# Fitting a minibinder to the surface of KdsC

This site on KdsC, a 3-deoxy-D-manno-octulosonate 8-phosphate phosphatase from unclassified Acidobacteriota, posed a problem of mixed chemistry. Small hydrophobic side chains shared a helix with charged ones, next to a loop bearing a tyrosine and exposed backbone. A binder had to cover the nonpolar surface while leaving the polar groups either a partner or access to water. Structures and binding effects alike were computed, and none of these binders was made or assayed.

Target sequence: MTDGTILFLPGGGEAKAFHIRDGLGIALARRAGLRVGILSGRTSEVVARRAEELGMSPVAQGLADKVEGFRRILAEEGLAAHEVAFIGDDVNDLAVVREVGLSAAPADAPLEVRAEAYMVTDACGGEGCLREFLEAILRARGDWDLLLNPR

Starting minibinder, 93 residues: MSEEERRNVREVVKSREFKRIVRKVYSNPEIREARATIKVNGNEYIAAVLLRYSEKTGEDKPYVLVFKIEPDGRGFEARPDLKNEEVVKEALQ

Structure prediction before any mutation:
């Protein structure tokens, strides 16, 4: 259960890329054996540096075609699309949202994205939506209480 | 996801074990989540029901998550065909 799921984040604008609460959520997910990566059409050195600090992988930025980048990563990692969780925040994420096994959209995503996503977070992008999604996954997996009660 | 896996996930969310965790969450306001391990056709699944309060609507929203557990211990997301509210509605009948 620990290494079959990768969560991909959209690489929003620098001001909204990482809410302060997202960092702990990513750390907890990694302790549970999940990999948390980034799939972005934009390039940001702030996002790249933060991703390195948080131990995120894979990190794919500057993608002209997100679904092509997504499929390439799956092939490299030996994963099927249904084994992946993804949170998408704009219409260029729709193809990925439609392919993954578990998808989410933040509350401020376009209607088309929110309509296609399996889960819509109450938090807006950059305001803790990633933490909200990660926590839901960890709770559903049964990992949450174990992570909160360290040895 | 194969047609067999889709059938198995439908059986997971229609199972007595799944109905029990849905009823548990909806009958006790202190319980915000519940999980069950469910076996269907020789496959093992973890199904979870989470209630999350939405400030936007002022109501709890249900989320159903299903993970298929392979013999080597790896877990894979196995999405139900139906929306969360429909899955919960059927389980509460």
């Amino acid at each position: 259960m620990t290494d079959g799921t990768i969560l991909f984040l959209p690489g929003g604008g620098e001001a909204k890329a990482f809410h302060i609460r997202d960092g702990l959520g990513i750390a907890l997910a990694r302790r549970a054996g999940l990999r948390v990566g980034i799939l972005s059409g934009r390039t940001s050195e702030v996002v790249a540096r933060r991703a390195e600090e948080l131990g995120m992988s894979p990190v794919a930025q500057g993608l002209a075609d997100k679904v092509e980048g997504f499929r390439r990563i799956l092939a490299e990692e030996g994963l099927a699309a249904h084994e992946v969780a993804f949170i998408g925040d704009d219409v260029n994420d729709l193809a990925v949202v439609r392919e993954v096994g578990l998808s989410a959209a933040p509350a401020d995503a376009p209607l088309e994205v929110r309509a296609e996503a399996y889960m819509v977070t109450d938090a807006c992008g950059g305001e803790g939506c990633l933490r909200e999604f990660l926590e839901a996954i960890l709770r559903a997996r049964g990992d949450w209480d174990l992570l909160l009660n360290p040895r | 996801m194969s047609e067999e896996e889709r059938r198995n996930v439908r059986e997971v969310v229609k199972s007595r074990e799944f109905k029990r965790i849905v009823r548990k969450v909806y009958s006790n306001p202190e319980i915000r989540e519940a999980r069950a391990t469910i076996k269907v056709n020789g496959n093992e699944y973890i199904a979870a029901v989470l209630l999350r309060y939405s400030e936007k609507t002022g109501e709890d929203k249900p989320y159903v998550l299903v993970f298929k557990i392979e013999p080597d211990g790896r877990g894979f997301e196995a999405r139900p065909d139906l929306k969360n509210e429909e899955v919960v509605k059927e389980a509460l009948q």

The binder met the site mainly through its strands and neighboring loops. Each variant was built from, and compared with, the best design up to that point, called the reference.

## Along the target's tyrosine loop and adjacent helix

V64→T, in the binder's third strand, ranked far worse than the start. The valine's backbone had hydrogen-bonded to target Y118, whereas the variant could not be placed reliably on the target. Threonine has the same backbone and a similar shape, so that bond alone did not explain the result.

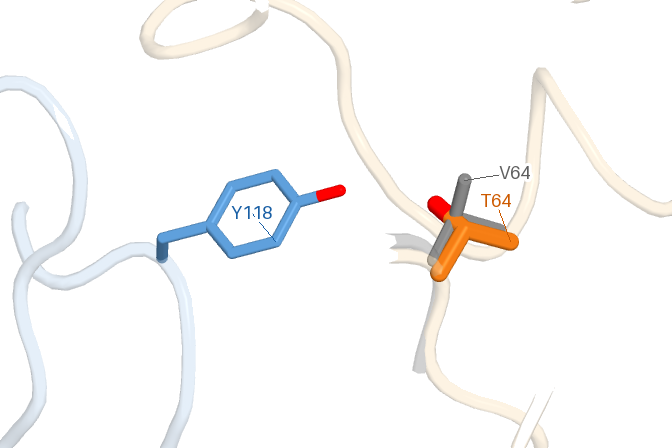
V64→T is overlaid on the reference pose near target Y118, with the old side chain in gray, the new one in orange and the target in blue. Each close-up shows one of several predicted models, with close polar atoms joined by dashes; only those that persist from model to model count as bonds in the text.

Combining R52→E in the second strand with E55→L in the following loop was predicted to diminish binding greatly. Binder R52 had formed a salt bridge with target E132, while E55 had only grazed target D122. The variant had no dependable binding geometry. Repulsion between the new glutamate and target E132 was a plausible cause, although the two substitutions were not separated.

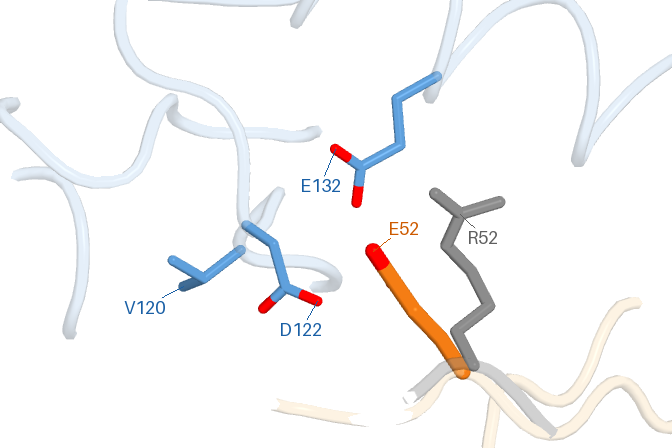
R52→E is overlaid on the reference pose beside target V120, D122 and E132.

With N84→P, in the binder's third helix, the modelled interface improved. Asparagine had both touched and hydrogen-bonded to target Y118. Proline kept only the packing, and its rigid, nonpolar ring may have suited the aromatic side chain. Elsewhere, binder K61 gained a hydrogen bond to the target V120 backbone and binder Y63 gained one to target E132, while some packing against target L102 and R139 was lost. This variant became the reference.

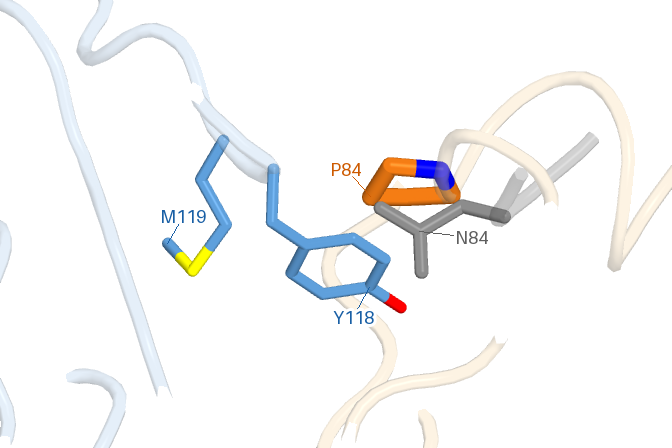
N84→P is shown with target Y118 and M119.

K61→Y, in the third strand, scored level with the reference and was not kept. The lysine's bond to the target V120 backbone gave way to tyrosine contact with target D122 and a hydrogen bond to target E132. Binder R52 meanwhile lost its salt bridge to that glutamate, so gains and losses may have cancelled.

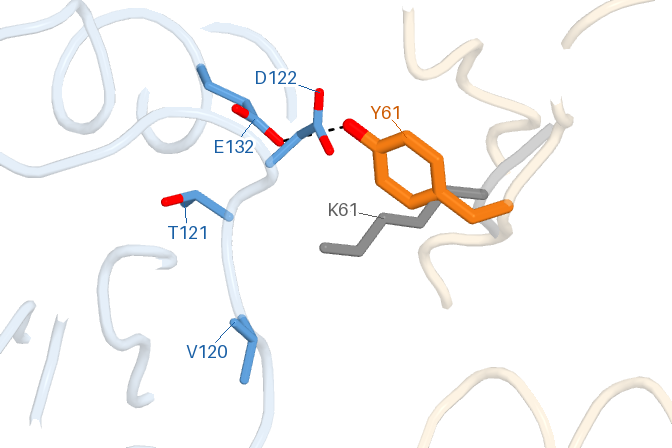
K61→Y appears beside target V120, T121, D122 and E132.

Pairing L50→R in the second strand with K61→Y made the modelled interface deteriorate sharply. Binder L50 had rested against target A136 and R139, and K61 had bonded to the target V120 backbone, but the variant's position was uncertain. Because K61→Y alone had been neutral, the likelier cause was the arginine, which would bring a long, positive side chain toward a small nonpolar patch and another arginine.

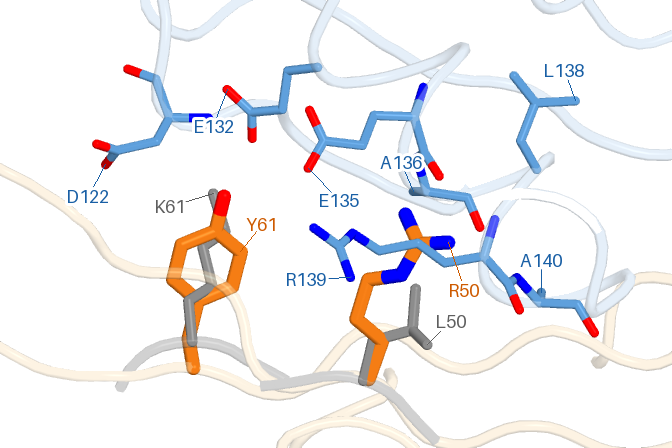
L50→R and K61→Y are overlaid on the reference pose near target D122, E132, A136 and R139.

The variant carrying S54→N in the second strand and F67→A in the third scored far below the reference. Binder S54 had hydrogen-bonded to target D122, and F67 had covered target A140 and R141. No trustworthy arrangement emerged afterward. Either removing the aromatic ring or enlarging the serine could have been responsible.

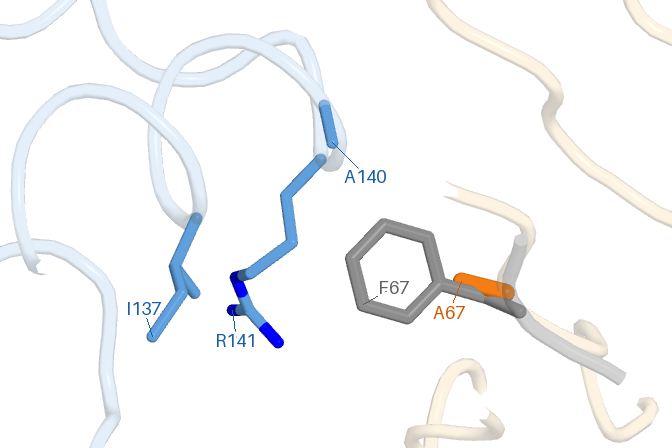
F67→A is shown with target I137, A140 and R141.

K56→R in the loop after the second strand, together with P84→A, left the ranking essentially unchanged, and neither was adopted. Binder K56 had lain against target D122 and bonded to its backbone, whereas arginine only brushed target A107 and D122. Alanine gave up the proline's steady contact with target Y118. These thinner contacts did not explain why the ranking held.

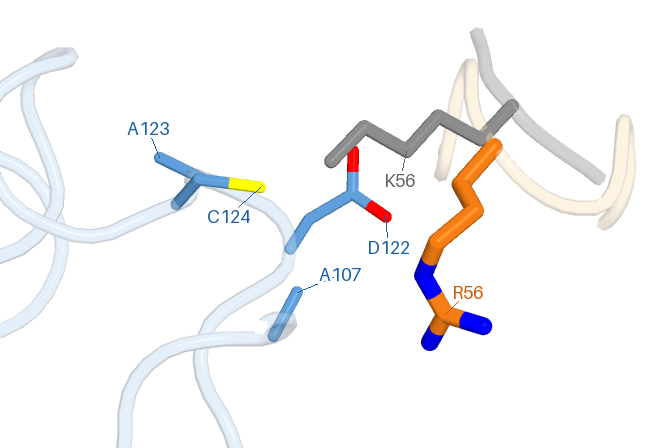
K56→R appears near target A107, D122, A123 and C124.

## The binder's second strand

L50→A ranked worse than the reference. Unlike leucine, which reached target A136 and R139, alanine made no persistent contact, although binder L65 regained packing against target L102. Taken with the arginine variant, this suggested that position 50 needed both nonpolar character and enough length to reach the helix.

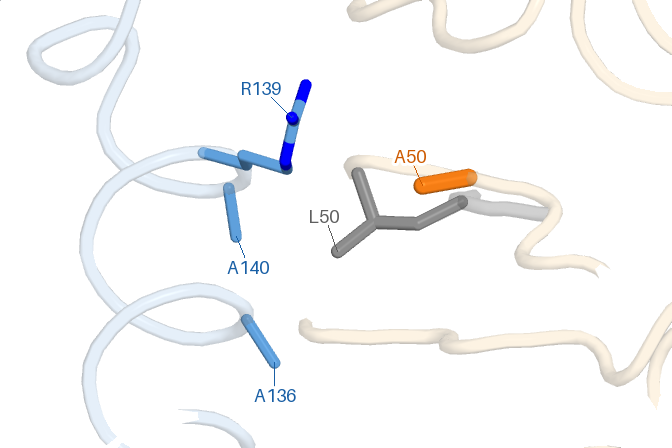
L50→A is shown opposite target A136, R139 and A140.

S54→M was predicted to diminish binding severely. Serine had hydrogen-bonded to target D122, and the methionine variant found no credible placement. Methionine is bulkier and has no hydroxyl to donate that bond, so size, polarity or both probably mattered.

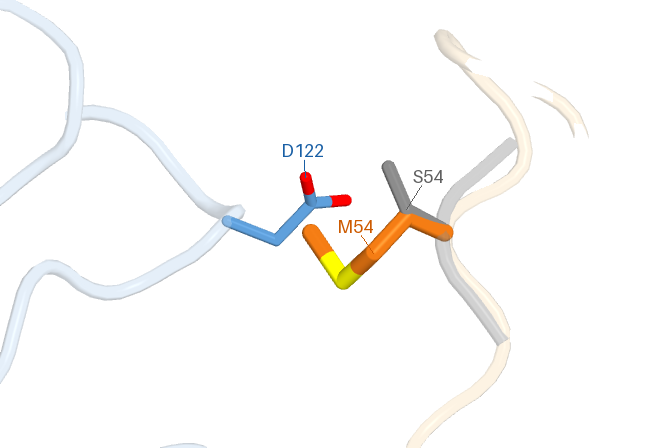
S54→M is overlaid on the reference pose next to target D122.

R52→L scored far below the reference. Arginine had supplied both packing and a salt bridge to target E132, and without it the complex could not be modelled with confidence. Leucine introduced no negative charge, which suggested that losing the arginine was costly even without added repulsion.

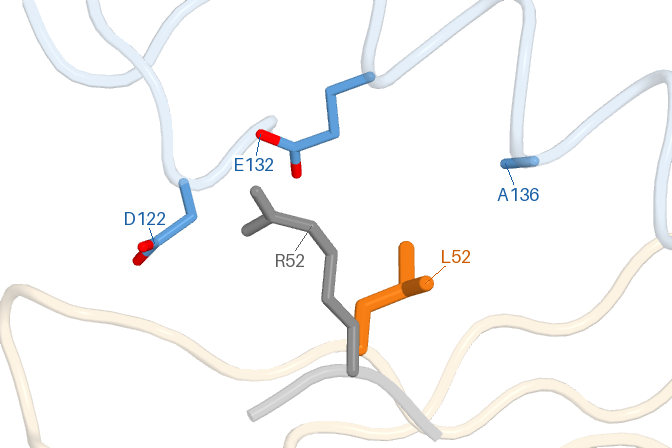
R52→L is overlaid on the reference pose among target D122, E132 and A136.

## Across the strands and their flanking loops

K56→R combined with G75→L, in the fourth strand, was predicted to boost binding. Glycine had made backbone hydrogen bonds with target T2, whereas leucine leaned against target R141, perhaps using the nonpolar stem of that side chain. Binder E77 also gained packing against target T5. At position 56, arginine again traded the lysine's backbone bond to target D122 for glancing contact with A107 and D122. Leucine looked the likelier contributor, but no variant isolated it. Both substitutions entered the reference.

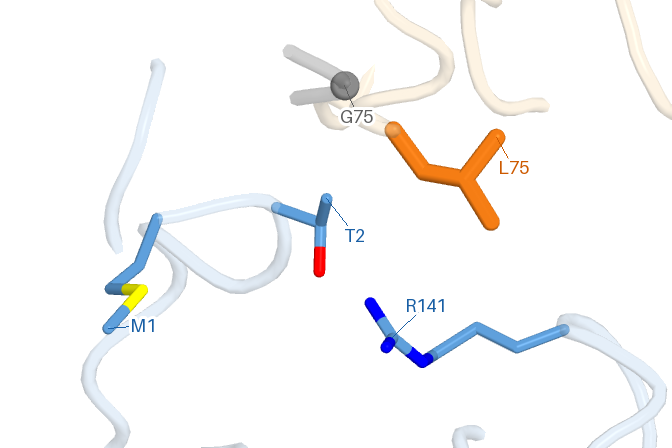
G75→L is shown with target M1, T2 and R141.

On substituting Y63→Q in the third strand, the modelled interface deteriorated greatly. Tyrosine had spanned target M119, E132 and A136 while hydrogen-bonding to E132, and the variant lacked a well-defined binding mode. Glutamine can form hydrogen bonds too, so the missing feature was probably the ring's broad surface or its reach.

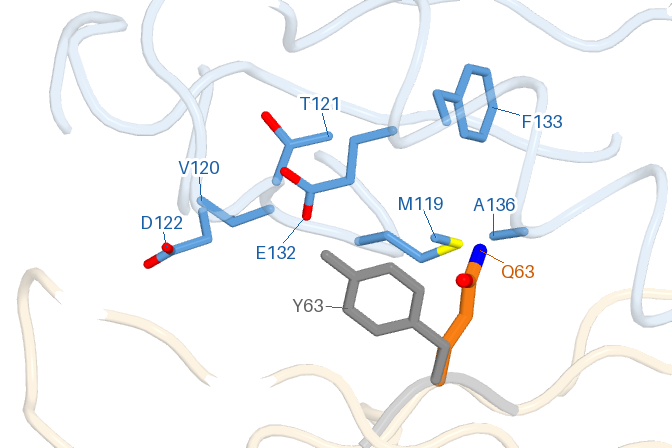
Y63→Q is overlaid on the reference pose near target M119, D122, E132 and A136.

E77→P, in the fourth strand, scored far above the reference and replaced it. Glutamate had hydrogen-bonded to target T5 and touched T5 and L102. Proline instead nestled against target E83, G101 and L102. A compact, uncharged ring plausibly suited this spot between a leucine and an acid, and may also have stiffened the binder's backbone. Binder Y63 gained a bond to the target D122 backbone and binder R74 met target D3, while some packing against target A136 and A140 was lost.

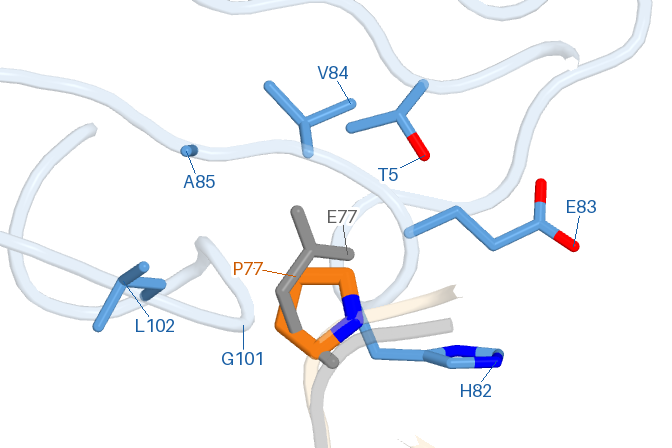
E77→P appears among target T5, E83, G101 and L102.

R52→Y with S54→N ranked worse. Tyrosine only skimmed target D122 and the helix around E132, in place of the arginine's salt bridge. Asparagine preserved the serine's hydrogen bond to target D122 and added packing, while binder K61 replaced R56 as the salt-bridge partner of that aspartate. Loss of the E132 bridge fitted the other results at position 52, although a cost from asparagine could not be excluded.

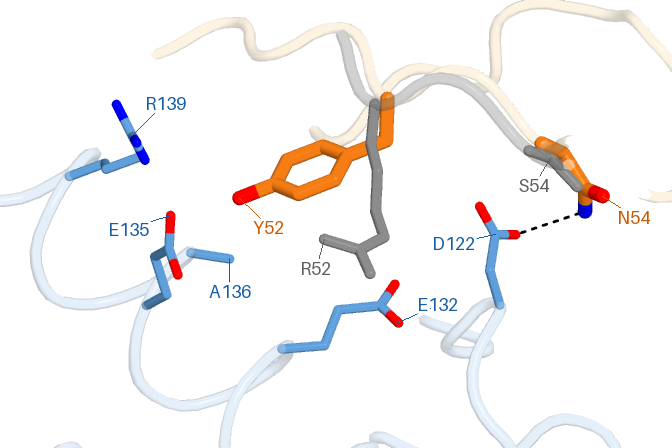
R52→Y and S54→N are shown with target D122, E132, E135, A136 and R139.

K83→M, in the loop before the third helix, made no appreciable difference to predicted binding and was not retained. Lysine had hydrogen-bonded to the backbone of target R114, A115 and A117, while methionine lay against target Y118. Nonpolar contact may have compensated for the lost polar bonds.

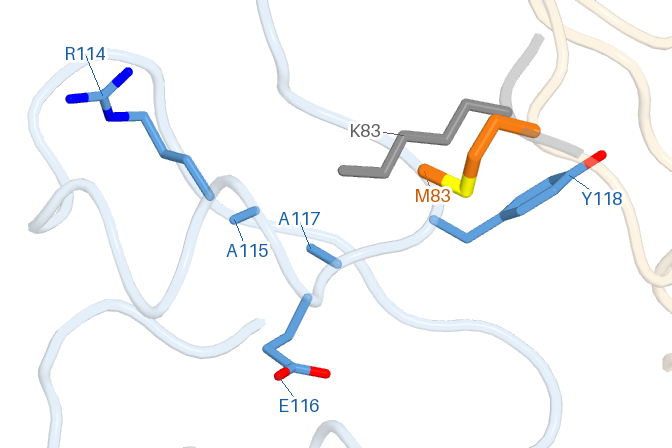
K83→M appears beside target R114, A115, A117 and Y118.

Together, R56→K and P77→G scored below the reference. Lysine exchanged the arginine's salt bridge with target D122 for a bond to its backbone. Glycine lost the proline's fit against target E83, G101 and L102, making only faint contact with H82 and G101. Reduced packing and greater flexibility offered a reasonable explanation, but the effects of the pair were not separable.

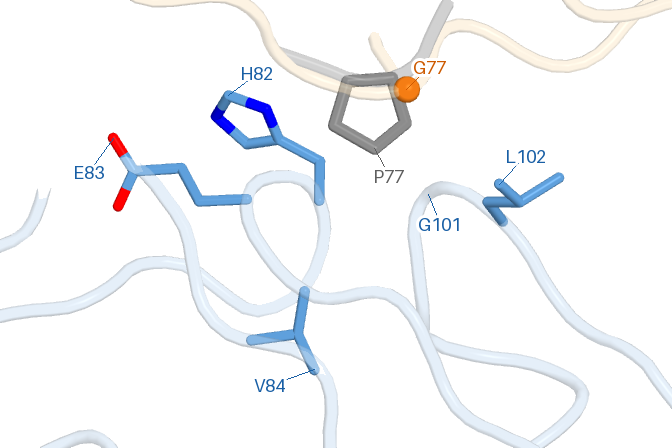
P77→G is shown with target H82, E83, V84, G101 and L102.

L65→F in the third strand and F76→I in the fourth ranked about equal to the reference, which stayed in place. Phenylalanine kept the leucine's contacts with target A136, I137 and A140 and extended to L102 and M119. Isoleucine still met target E83 but no longer reached G4. Both positions seemed to tolerate another hydrophobic shape, though opposing effects could have been hidden.

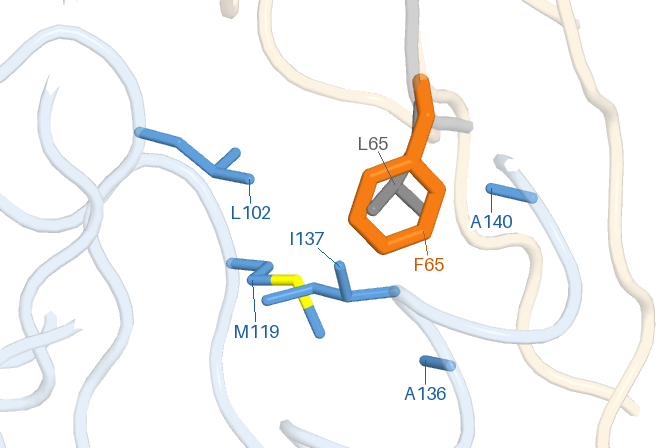
L65→F appears among target L102, M119, A136, I137 and A140.

P77→K was predicted to diminish binding substantially. Lysine retained contact with target G101 and L102, lost E83, reached T5 and A85, and formed a backbone-to-backbone hydrogen bond with target H82. Binder Y63 lost its bond to the target D122 backbone. The new contacts apparently could not replace the proline's compact shape or rigidity, an inference consistent with the glutamate and glycine results.

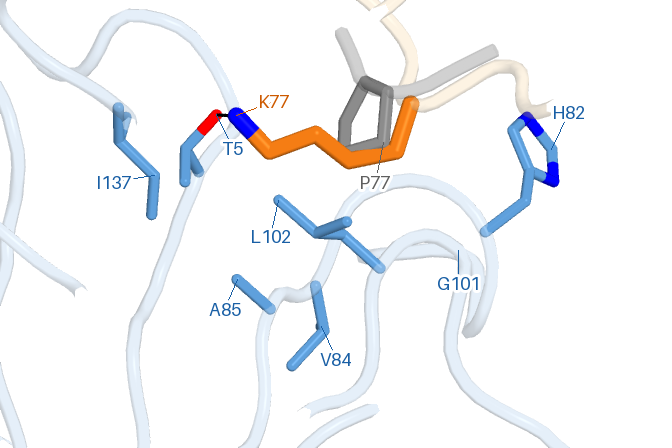
P77→K is shown with target T5, H82, A85, G101 and L102.

## The whole interface

The best design carried K56→R, G75→L, E77→P and N84→P. It ranked far better than the start, and its interface was modelled with confidence.

Final sequence: MSEEERRNVREVVKSREFKRIVRKVYSNPEIREARATIKVNGNEYIAAVLLRYSERTGEDKPYVLVFKIEPDGRLFPARPDLKPEEVVKEALQ

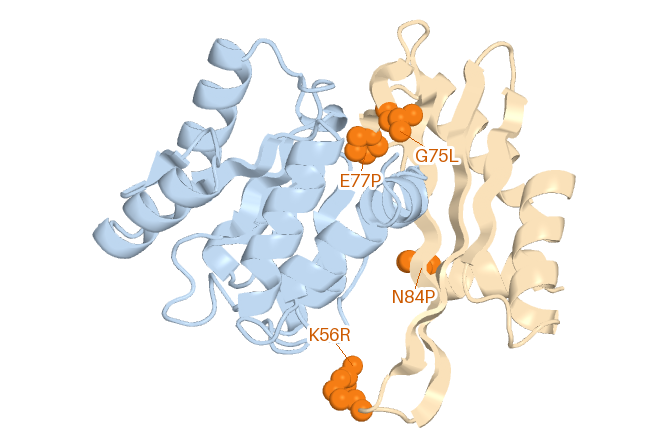
The final complex shows the target in pale blue and the binder in pale orange, with side chains that differ from the start as orange spheres.

Opposite the target's acidic E132 and D122, the predictions favored arginine at binder position 52, a small hydrogen-bonding serine at 54 and tyrosine at 63. Against the target helix from A136 to R141, they favored substantial hydrophobic side chains: leucine at 50 and, on evidence from paired substitutions only, leucine or phenylalanine at 65, phenylalanine at 67 and leucine at 75. Proline was strongly preferred at binder position 77, against target G101 and L102. Beside target Y118, valine was favored over threonine at 64 and proline over asparagine at 84, while binder positions 61 and 83 allowed some exchange of contacts.

The predictions argued against removing the partners of the target's acids, shortening or charging the leucine at 50, and putting a flexible residue at 77. Overall, they favored a binder that covered the nonpolar patches closely and kept specific polar partners for the charges alongside them.